# Mutating an antibody Fv against a molybdopterin synthase sulfur carrier subunit

The target is the molybdopterin synthase sulfur carrier subunit from Cyanophyceae.

Target sequence: MPEPISITVKLFAIYQEAYGQPEVQWQFSEGATVGAVRDRALAEHPKLEAWRDRTRLGLNLQFVADDTPLKDGDEVVLIPPVSGG

Starting Fv, numbered sequentially along each chain: VH: EVQLQESGPSLVKPSQTLSLTCSVTGDSISRNAWSWIRKFPGNKLEYMGYIDYDGDTYYHPSLKSRISITRDTSKNQHYLQLSSVTTEDTATYYCANYNLDYWGEGTLVTVSA VL: DIVLTQSPATLSVTPGDSVSLSCRASQSISEFLHWYQQKSHESPRLLIKYEVERASGIPSRFSGSGSGTDFTLSINSVETEDFGMYFCQQSASLPYTFGGGTKLEIK

Modelled complex:
Amino acid sequence: MPEPISITVKLFAIYQEAYGQPEVQWQFSEGATVGAVRDRALAEHPKLEAWRDRTRLGLNLQFVADDTPLKDGDEVVLIPPVSGG
Amino acid sequence: EVQLQESGPSLVKPSQTLSLTCSVTGDSISRNAWSWIRKFPGNKLEYMGYIDYDGDTYYHPSLKSRISITRDTSKNQHYLQLSSVTTEDTATYYCANYNLDYWGEGTLVTVSA
Amino acid sequence: DIVLTQSPATLSVTPGDSVSLSCRASQSISEFLHWYQQKSHESPRLLIKYEVERASGIPSRFSGSGSGTDFTLSINSVETEDFGMYFCQQSASLPYTFGGGTKLEIK
């Protein structure tokens, strides 16, 4: 069986408030993309759904598209899209 | 550690209102959303609904006319009311957090004349 | 509502056997499929969340996999404490729904 990949998710602002901590460690199926990280956060906290279109995704210190593949050990950042904030 | 415990009458007559309390310890209920689930005889599980951080609710469409989920943050409790019950509402009732990570012990409610 | 169909309904095995439990969704639910164990007189216990992630404290002999509609819970080398009911649950769409369960019993 393929092993799940392990991802560190850094949480800021409304995401950090919802989770009560600055980061979480999550597992995904091999082949998952960065967008799946946001999708899980929104599924777990329905009040965050309003922020879906305004959340930017960072992967290993770079902003990336939703369909960017994840690899084991990657670091994803969920950033609310309010500039300057 | 967060713990949930259901309480309420174990026997309810048809046409009455089933009323249950979920008592939460180890965290404030205002920090989370909370769900009710029931398990019928024969092992069928049904998600009934939730109450969120702001007191807004979601109810299963088949129960919407009979169900009410409320809370009292000062008592750290949330409540299930199901009106106009029939014998088909006989089930074990569970409270849980929104994402169904933590479940209470469950309480069997029998609806019988 | 999204229907989850579990098979088989009952699985009779000897401790030490490896087994697979199936859950099929009536439409794609991505990775929003979770597995629970429920033993007699106990509450459901989360085993696997989001298709593949073991919940805290769950032994590594439990693993999950899937393909958006077809999901599998695998138990490598069943132990005596593993006998009981297993349910899948989807969180892709409200109302959340559960499968009908698979009973894992001693042969």
């Amino acid at each position: 069986m393929p092993e799940p990949i392990s991802i560190t998710v850094k949480l800021f602002a409304i995401y950090q408030e919802a989770y009560g901590q600055p980061e979480v460690q999550w597992q995904f199926s091999e082949g998952a993309t960065v967008g799946a990280v946001r999708d899980r956060a929104l599924a777990e906290h329905p009040k965050l759904e309003a922020w879906r279109d305004r959340t930017r995704l960072g992967l290993n210190l770079q902003f990336v598209a939703d369909d960017t593949p994840l690899k084991d050990g990657d670091e994803v950042v969920l950033i609310p899209p309010v500039s300057g904030g | 550690e967060v713990q949930l415990q259901e309480s309420g009458p174990s026997l309810v007559k048809p046409s009455q209102t089933l009323s249950l309390t979920c008592s939460v310890t180890g965290d404030s209920i205002s920090r989370n959303a909370w769900s009710w689930i029931r398990k019928f005889p024969g092992n069928k599980l049904e998600y009934m609904g939730y109450i969120d951080y702001d007191g807004d609710t979601y109810y299963h469409p088949s129960l919407k006319s009979r169900i009410s989920i409320t809370r009292d943050t000062s008592k750290n409790q949330h409540y299930l009311q199901l009106s106009s019950v029939t014998t088909e509402d006989t089930a074990t009732y569970y409270c849980a957090n929104y994402n169904l990570d933590y479940w209470g012990e469950g309480t069997l409610v029998t609806v019988s004349a | 509502d999204i229907v989850l169909t579990q098979s088989p309904a009952t699985l009779s095995v000897t401790p030490g056997d490896s087994v697979s439990l199936s859950c099929r969704a009536s439409q794609s639910i991505s990775e929003f499929l979770h597995w629970y164990q429920q033993k007699s007189h106990e509450s459901p216990r989360l085993l696997i969340k989001y298709e593949v992630e073991r919940a805290s404290g769950i032994p590594s002999r439990f693993s999950g996999s899937g393909s958006g509609t077809d999901f599998t819970l695998s138990i490598n080398s069943v132990e005596t404490e593993d006998f009981g009911m297993y349910f899948c649950q989807q969180s892709a769409s409200l109302p959340y729904t559960f499968g009908g369960g698979t009973k894992l019993e001693i042969k």

All structures here are computed models, so every effect on binding is a prediction rather than a measurement.

## Trial 1: VH Y98Q/VL R54L

Predicted binding is greatly reduced by VH Y98Q/VL R54L. In the starting design, VH Y98 in CDR-H3 lies against target E44 and P46, while VL R54 in CDR-L2 only grazes target Q27. The double mutant cannot be placed on the target with confidence.

An aromatic ring makes a good partner for proline, and glutamine offers no comparable flat surface. Loss of the tyrosine is therefore the likelier cause, although the mutations are not tested apart. The starting design remains the incumbent, the best design so far.

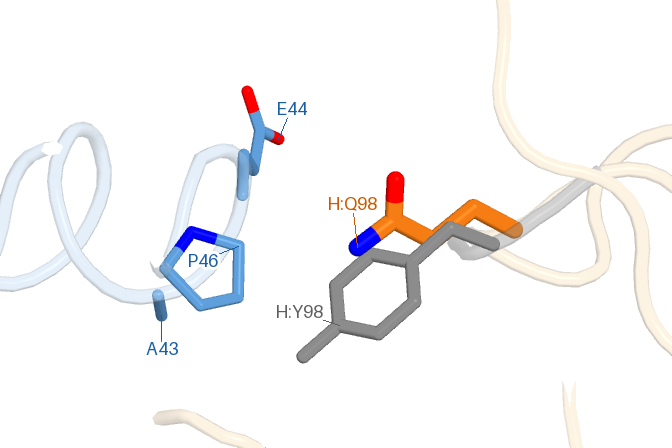
VH Y98Q beside target A43, E44 and P46, with the old side chain in gray, the new one in orange and target residues in blue. In every panel, a dashed line is a polar contact in that particular model; the text follows the consensus of the predictions, so the two can differ.

## Trial 2: VL F32P

The predicted effect of VL F32P is strongly negative. The phenylalanine, in CDR-L1, rests on D39 and A43, one turn apart on a target helix. With proline there is no reliable model of the complex. Proline has a short reach, lacks a backbone NH and restricts the backbone, so it may both remove the packing and distort the loop. The incumbent stands.

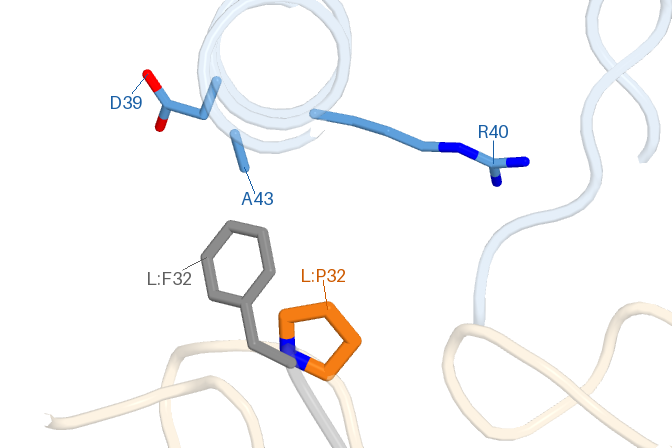
VL F32P with target D39, R40 and A43.

## Trial 3: VL S30R

VL S30R is predicted to be beneficial. The serine in CDR-L1 has no persistent contact with the target, whereas arginine packs against target D39 and forms a salt bridge with it. The gain plausibly comes from a long, positive side chain reaching a carboxylate that serine leaves unpaired. This variant becomes the incumbent.

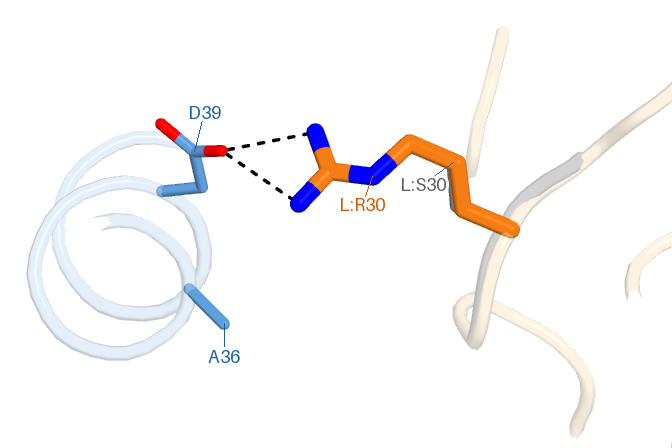
VL S30R with target A36 and D39.

## Trial 4: VL Y50N

VL Y50N underperforms the incumbent in silico. In CDR-L2, Y50 packs against target R40 and E44 and hydrogen-bonds to E44. Asparagine still touches R40 but loses E44 altogether.

The surrounding contacts shift. VL E31 gains packing with target F28 and a salt bridge to R40, VL F32 also meets R40, and VL E53 leaves target W26. These gains evidently fall short of replacing a ring that spans two helical residues and holds a hydroxyl at its far end. The tyrosine is retained.

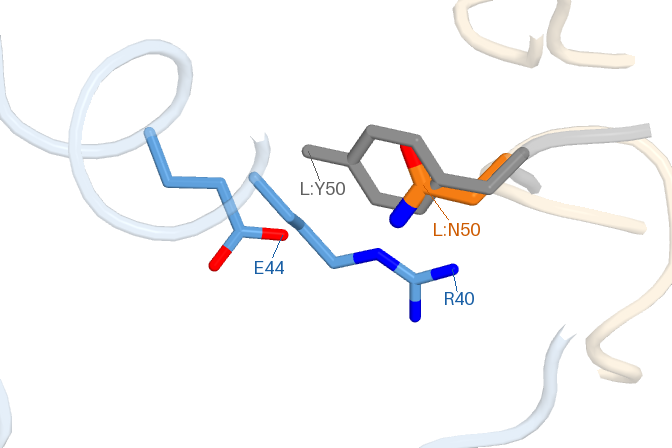
VL Y50N with target R40 and E44.

## Trial 5: VH Y53V/VL Y50V

The VH Y53V/VL Y50V variant is a much poorer predicted binder. VH Y53 in CDR-H2 lies along target K47, and valine there makes no lasting contact. VL V50 keeps the packing on target R40 but neither reaches nor hydrogen-bonds to E44. VL F32 picks up contact with R40, while the framework residue VL K49 now sits near that same positive charge.

Both valines shorten the reach of their loops, so the penalty cannot be assigned to one. The loss of E44 does, however, repeat the pattern of VL Y50N. Neither mutation is kept.

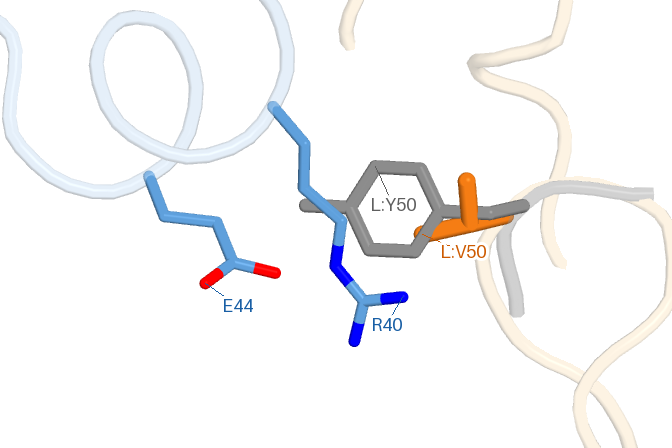
VL Y50V with target R40 and E44.

## Trial 6: VL E31M/V52T

Predicted binding is reduced by VL E31M/V52T. In CDR-L1, E31 only brushes target A36, whereas methionine settles against F28, A36, D39 and R40. In CDR-L2, V52 covers target P4, F28 and S29, but threonine retains only P4. VL K49 again lies close to target R40.

Threonine resembles valine in shape but replaces a methyl with a hydroxyl, which may suit this largely nonpolar patch less well. That cost could outweigh the methionine's new packing, though the pair does not reveal either individual effect. The incumbent is unchanged.

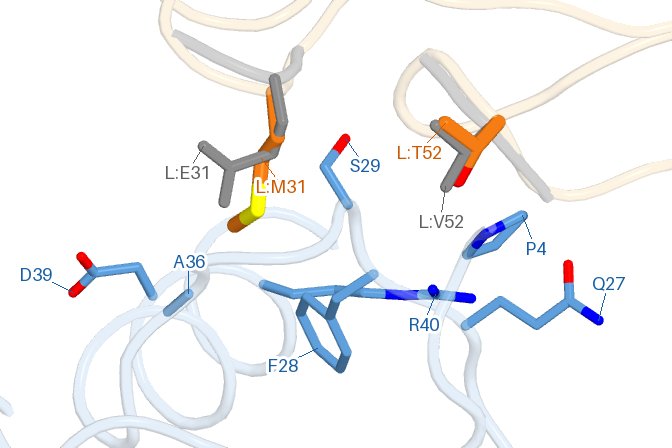
VL E31M/V52T with target P4, Q27, F28, S29, A36, D39 and R40.

## Trial 7: VL Y50S

VL Y50S is predicted to be highly deleterious. The tyrosine's packing on target R40 and E44 and its hydrogen bond to E44 give way to a complex with no dependable pose. Serine has a hydroxyl, but holds it close to the backbone. Together with the asparagine and valine variants, this suggests that the position needs the ring's size and reach. VL Y50 stays.

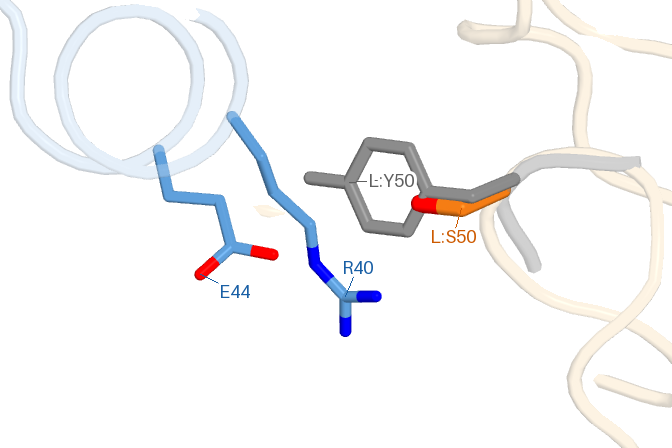
VL Y50S with target R40 and E44.

## Trial 8: VH N99G

For VH N99G the predicted effect is negative. This CDR-H3 asparagine packs against target E44 and hydrogen-bonds to its backbone, while glycine makes no stable contact. A bond to the backbone can fix a loop's position precisely, and glycine probably costs that anchor while adding flexibility. The mutation is discarded.

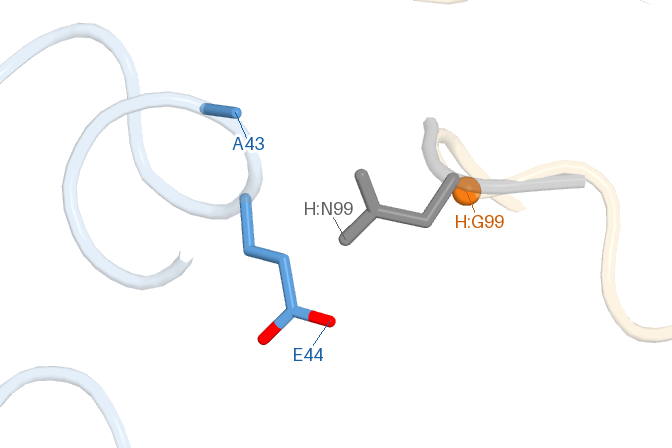
VH N99G with target A43 and E44.

## Trial 9: VL F32N/E53Y

VL F32N/E53Y underperforms by a wide margin in silico. In the incumbent, VL F32 covers target D39 and A43. VL E53 in CDR-L2 packs against W26 and Q27 on a target strand, hydrogen-bonds to the Q27 backbone and forms a salt bridge with R40 on the helix.

The variant yields no trustworthy pose. Asparagine offers less nonpolar surface than phenylalanine, and tyrosine cannot supply the glutamate's charge, so either change could be responsible. The incumbent keeps both original residues.

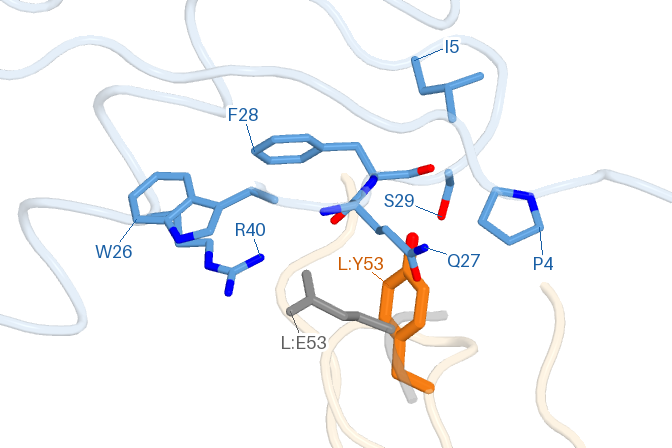
VL E53Y with target P4, I5, W26, Q27, F28, S29 and R40.

## Trial 10: VL F32L

Predicted binding is essentially unchanged by VL F32L. Leucine packs against target D39 and A43 just as phenylalanine does. Elsewhere, VH Y50 meets target P46 and VL E31 meets A36, while VL E53 loses W26 and VL R30 comes near the like charge of target R52.

Set beside the proline and asparagine variants, this suggests that the position needs nonpolar bulk but not necessarily an aromatic ring. With no clear gain, the incumbent retains F32.

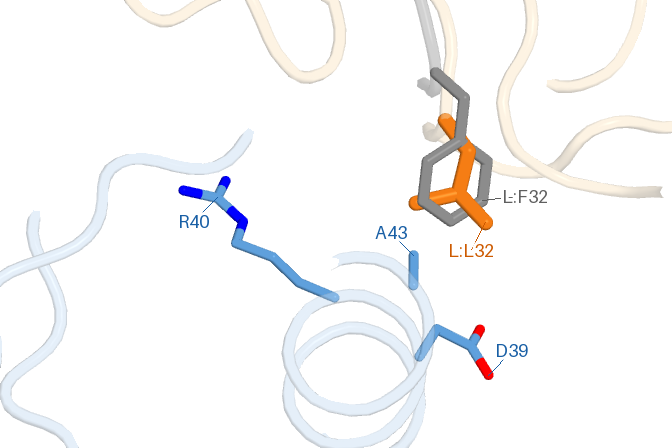
VL F32L with target D39, R40 and A43.

## Trial 11: VL R30N/F32L

VL R30N/F32L gives a poorer predicted binder. Asparagine touches target A36 and hydrogen-bonds to D39, in place of the arginine's packing and salt bridge at D39. Leucine keeps target D39 and A43 and adds R40. VL E31 gains packing on target F28 and hydrogen bonds to S29, including its backbone, while VL E53 loses W26.

Because F32L alone is neutral, R30N is the probable source of the decline. An uncharged hydrogen bond appears to be an inadequate substitute for the ion pair. The incumbent stands.

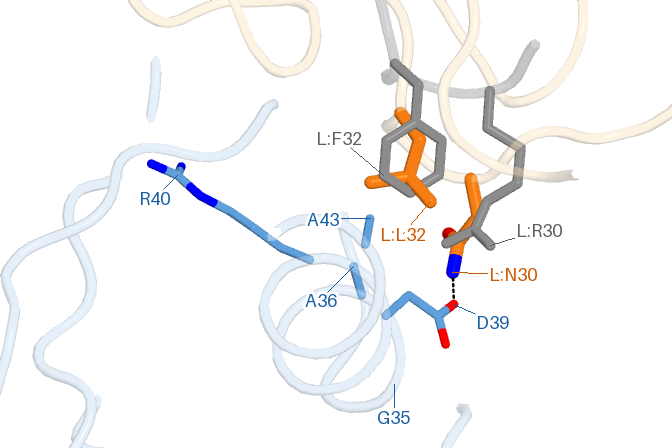
VL R30N/F32L with target G35, A36, D39, R40 and A43.

## Trial 12: VH A33E

Predicted binding is improved by VH A33E. Neither alanine nor glutamate at this CDR-H1 position holds a consistent contact with the target, so the contacts do not explain the gain. An indirect effect on the neighboring loops is possible but unproven. VH E33 joins VL R30 in the new incumbent.

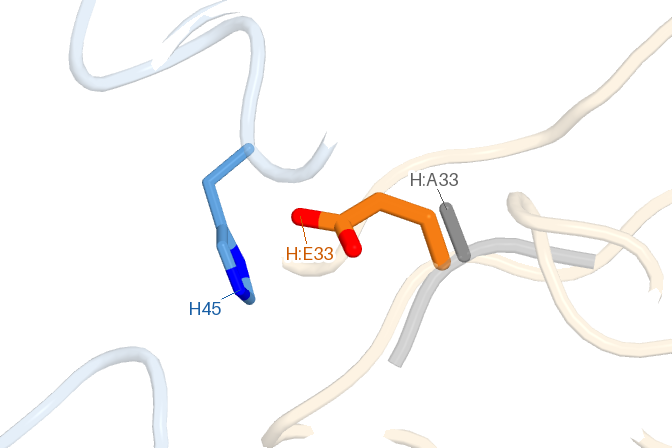
VH A33E with target H45.

## Trial 13: VH S30G

VH S30G is predicted to be neutral. The CDR-H1 serine has no sustained target contact, and glycine only skims target A18, Y19 and G20. The position seems to lie at the margin of the interface, where removing a small side chain matters little. The incumbent keeps its serine.

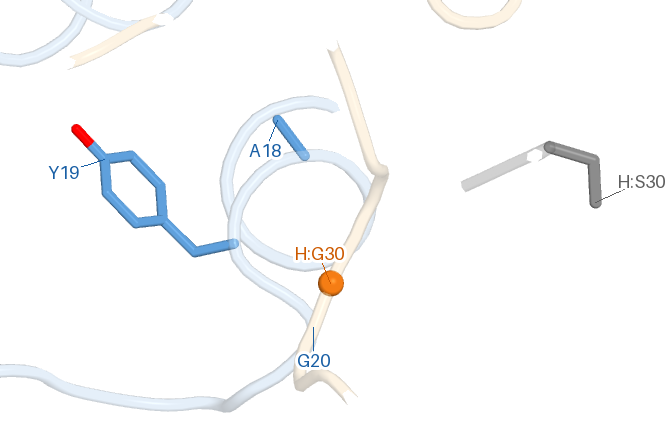
VH S30G with target A18, Y19 and G20, the old binder superimposed on the new pose.

## Trial 14: VL E31F/Y96W

VL E31F/Y96W outperforms the incumbent in silico. Where VL E31 only grazes target A36, phenylalanine packs against F28, A36 and R40. In CDR-L3, Y96 has a marginal contact with target A43, and tryptophan has no regular target contact. VL K49 ends up near target R40, a pairing of like charges.

The phenylalanine offers the visible explanation, since a ring suits a patch of aromatic, methyl and arginine surfaces. Methionine reaches the same patch in trial 6, where the accompanying V52T may mask a benefit. Still, E31F is not tested alone, and the tryptophan could act indirectly. Both mutations enter the incumbent.

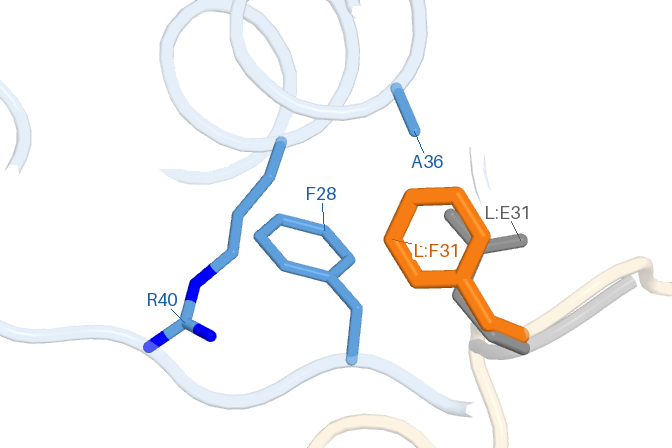
VL E31F with target F28, A36 and R40.

## Trial 15: VL K49W/V52T

The predicted effect of VL K49W/V52T is severely negative. In the incumbent, K49 sits near target R40, and V52 packs against target P4, Q27, F28 and S29. The variant has no convincing bound pose.

Although tryptophan removes a like charge, its bulk in the framework beside VL Y50 may disturb CDR-L2. V52T also appears in the unfavorable pair of trial 6, so blame cannot rest on the tryptophan alone. Neither mutation is carried forward.

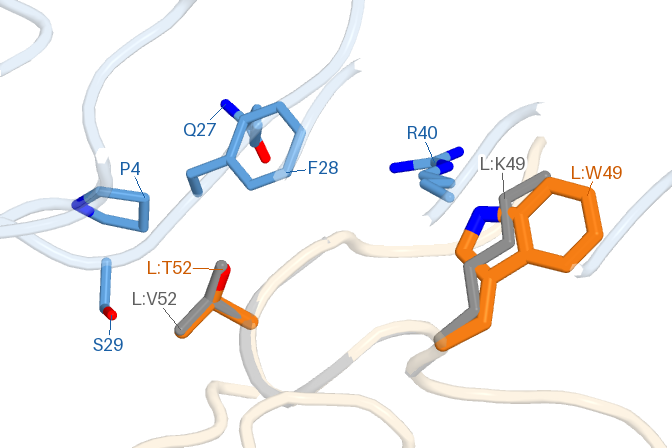
VL K49W/V52T with target P4, Q27, F28, S29 and R40, the variant superimposed on the earlier design's pose.

## Trial 16: VH E33Q/Y53N

VH E33Q/Y53N leaves predicted binding about the same. In the current incumbent, VH E33 lightly touches target K47, whereas glutamine packs against P46. VH Y53 packs against K47, and asparagine loses that contact.

The two changes may offset each other, or both may be minor. Either way, neither the charge at VH 33 nor the ring at VH 53 appears indispensable, which points toward VL Y50V as the larger problem in trial 5. The incumbent is retained.

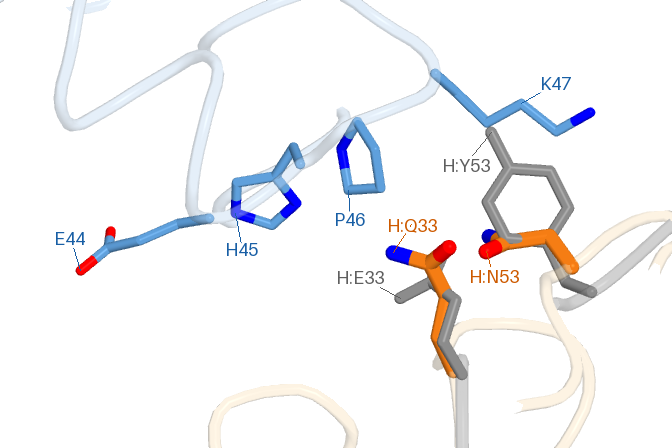
VH E33Q/Y53N with target E44, H45, P46 and K47.

## The final design

The best design overall is the incumbent from trial 14, carrying VH A33E and VL S30R/E31F/Y96W. It is a much better predicted binder than the starting Fv, and its interface is modeled with confidence.

Final sequence: VH: EVQLQESGPSLVKPSQTLSLTCSVTGDSISRNEWSWIRKFPGNKLEYMGYIDYDGDTYYHPSLKSRISITRDTSKNQHYLQLSSVTTEDTATYYCANYNLDYWGEGTLVTVSA VL: DIVLTQSPATLSVTPGDSVSLSCRASQSIRFFLHWYQQKSHESPRLLIKYEVERASGIPSRFSGSGSGTDFTLSINSVETEDFGMYFCQQSASLPWTFGGGTKLEIK

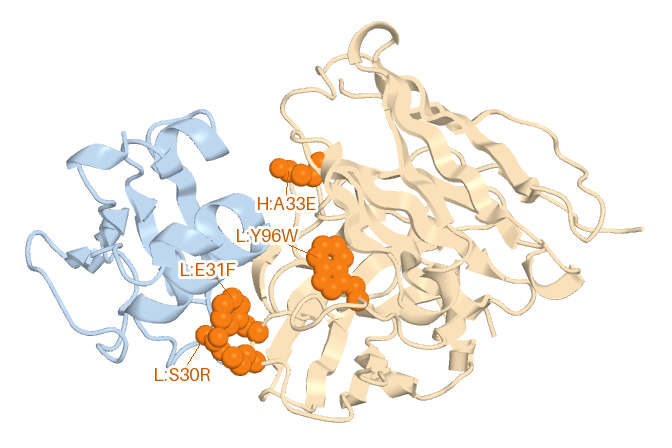
The final complex, with the target in pale blue, the binder in pale orange and the side chains that differ from the start as orange spheres.

## What this target wants from a binder

The predictions favor close coverage of the target helix bearing A36, D39, R40, A43 and E44. They call for a long, positive side chain at VL 30 to pair with D39, and a sizable nonpolar one, phenylalanine or leucine, at VL 32. Tyrosine at VL 50 spans R40 and E44, and no smaller replacement tried matches it. Phenylalanine at VL 31 fills the patch between target F28 and the helix, with support that comes only in combination with VL W96.

Along the adjacent target strand, the models favor nonpolar VL V52 against P4, Q27, F28 and S29, and acidic VL E53 linking the Q27 backbone to R40. Beyond the helix, they favor the amide of VH N99 at the E44 backbone and the ring of VH Y98 on P46. Of these four, only N99 is tested alone. Target K47 forms modeled salt bridges with VH D52, D54 and D56, none of which is mutated. VH 33 fares better as glutamate than as alanine, for reasons that remain unclear.

The predictions argue against shrinking VL Y50, placing proline at VL 32, replacing VL R30 with a short neutral residue and stripping the side chain from VH N99. Polar residues at VL 32 or VL 52 and tryptophan at VL 49 also warrant caution, though each appears only in double mutants. Across these models, new contacts elsewhere do not make up for losing the salt bridge to target D39 or the hold on E44.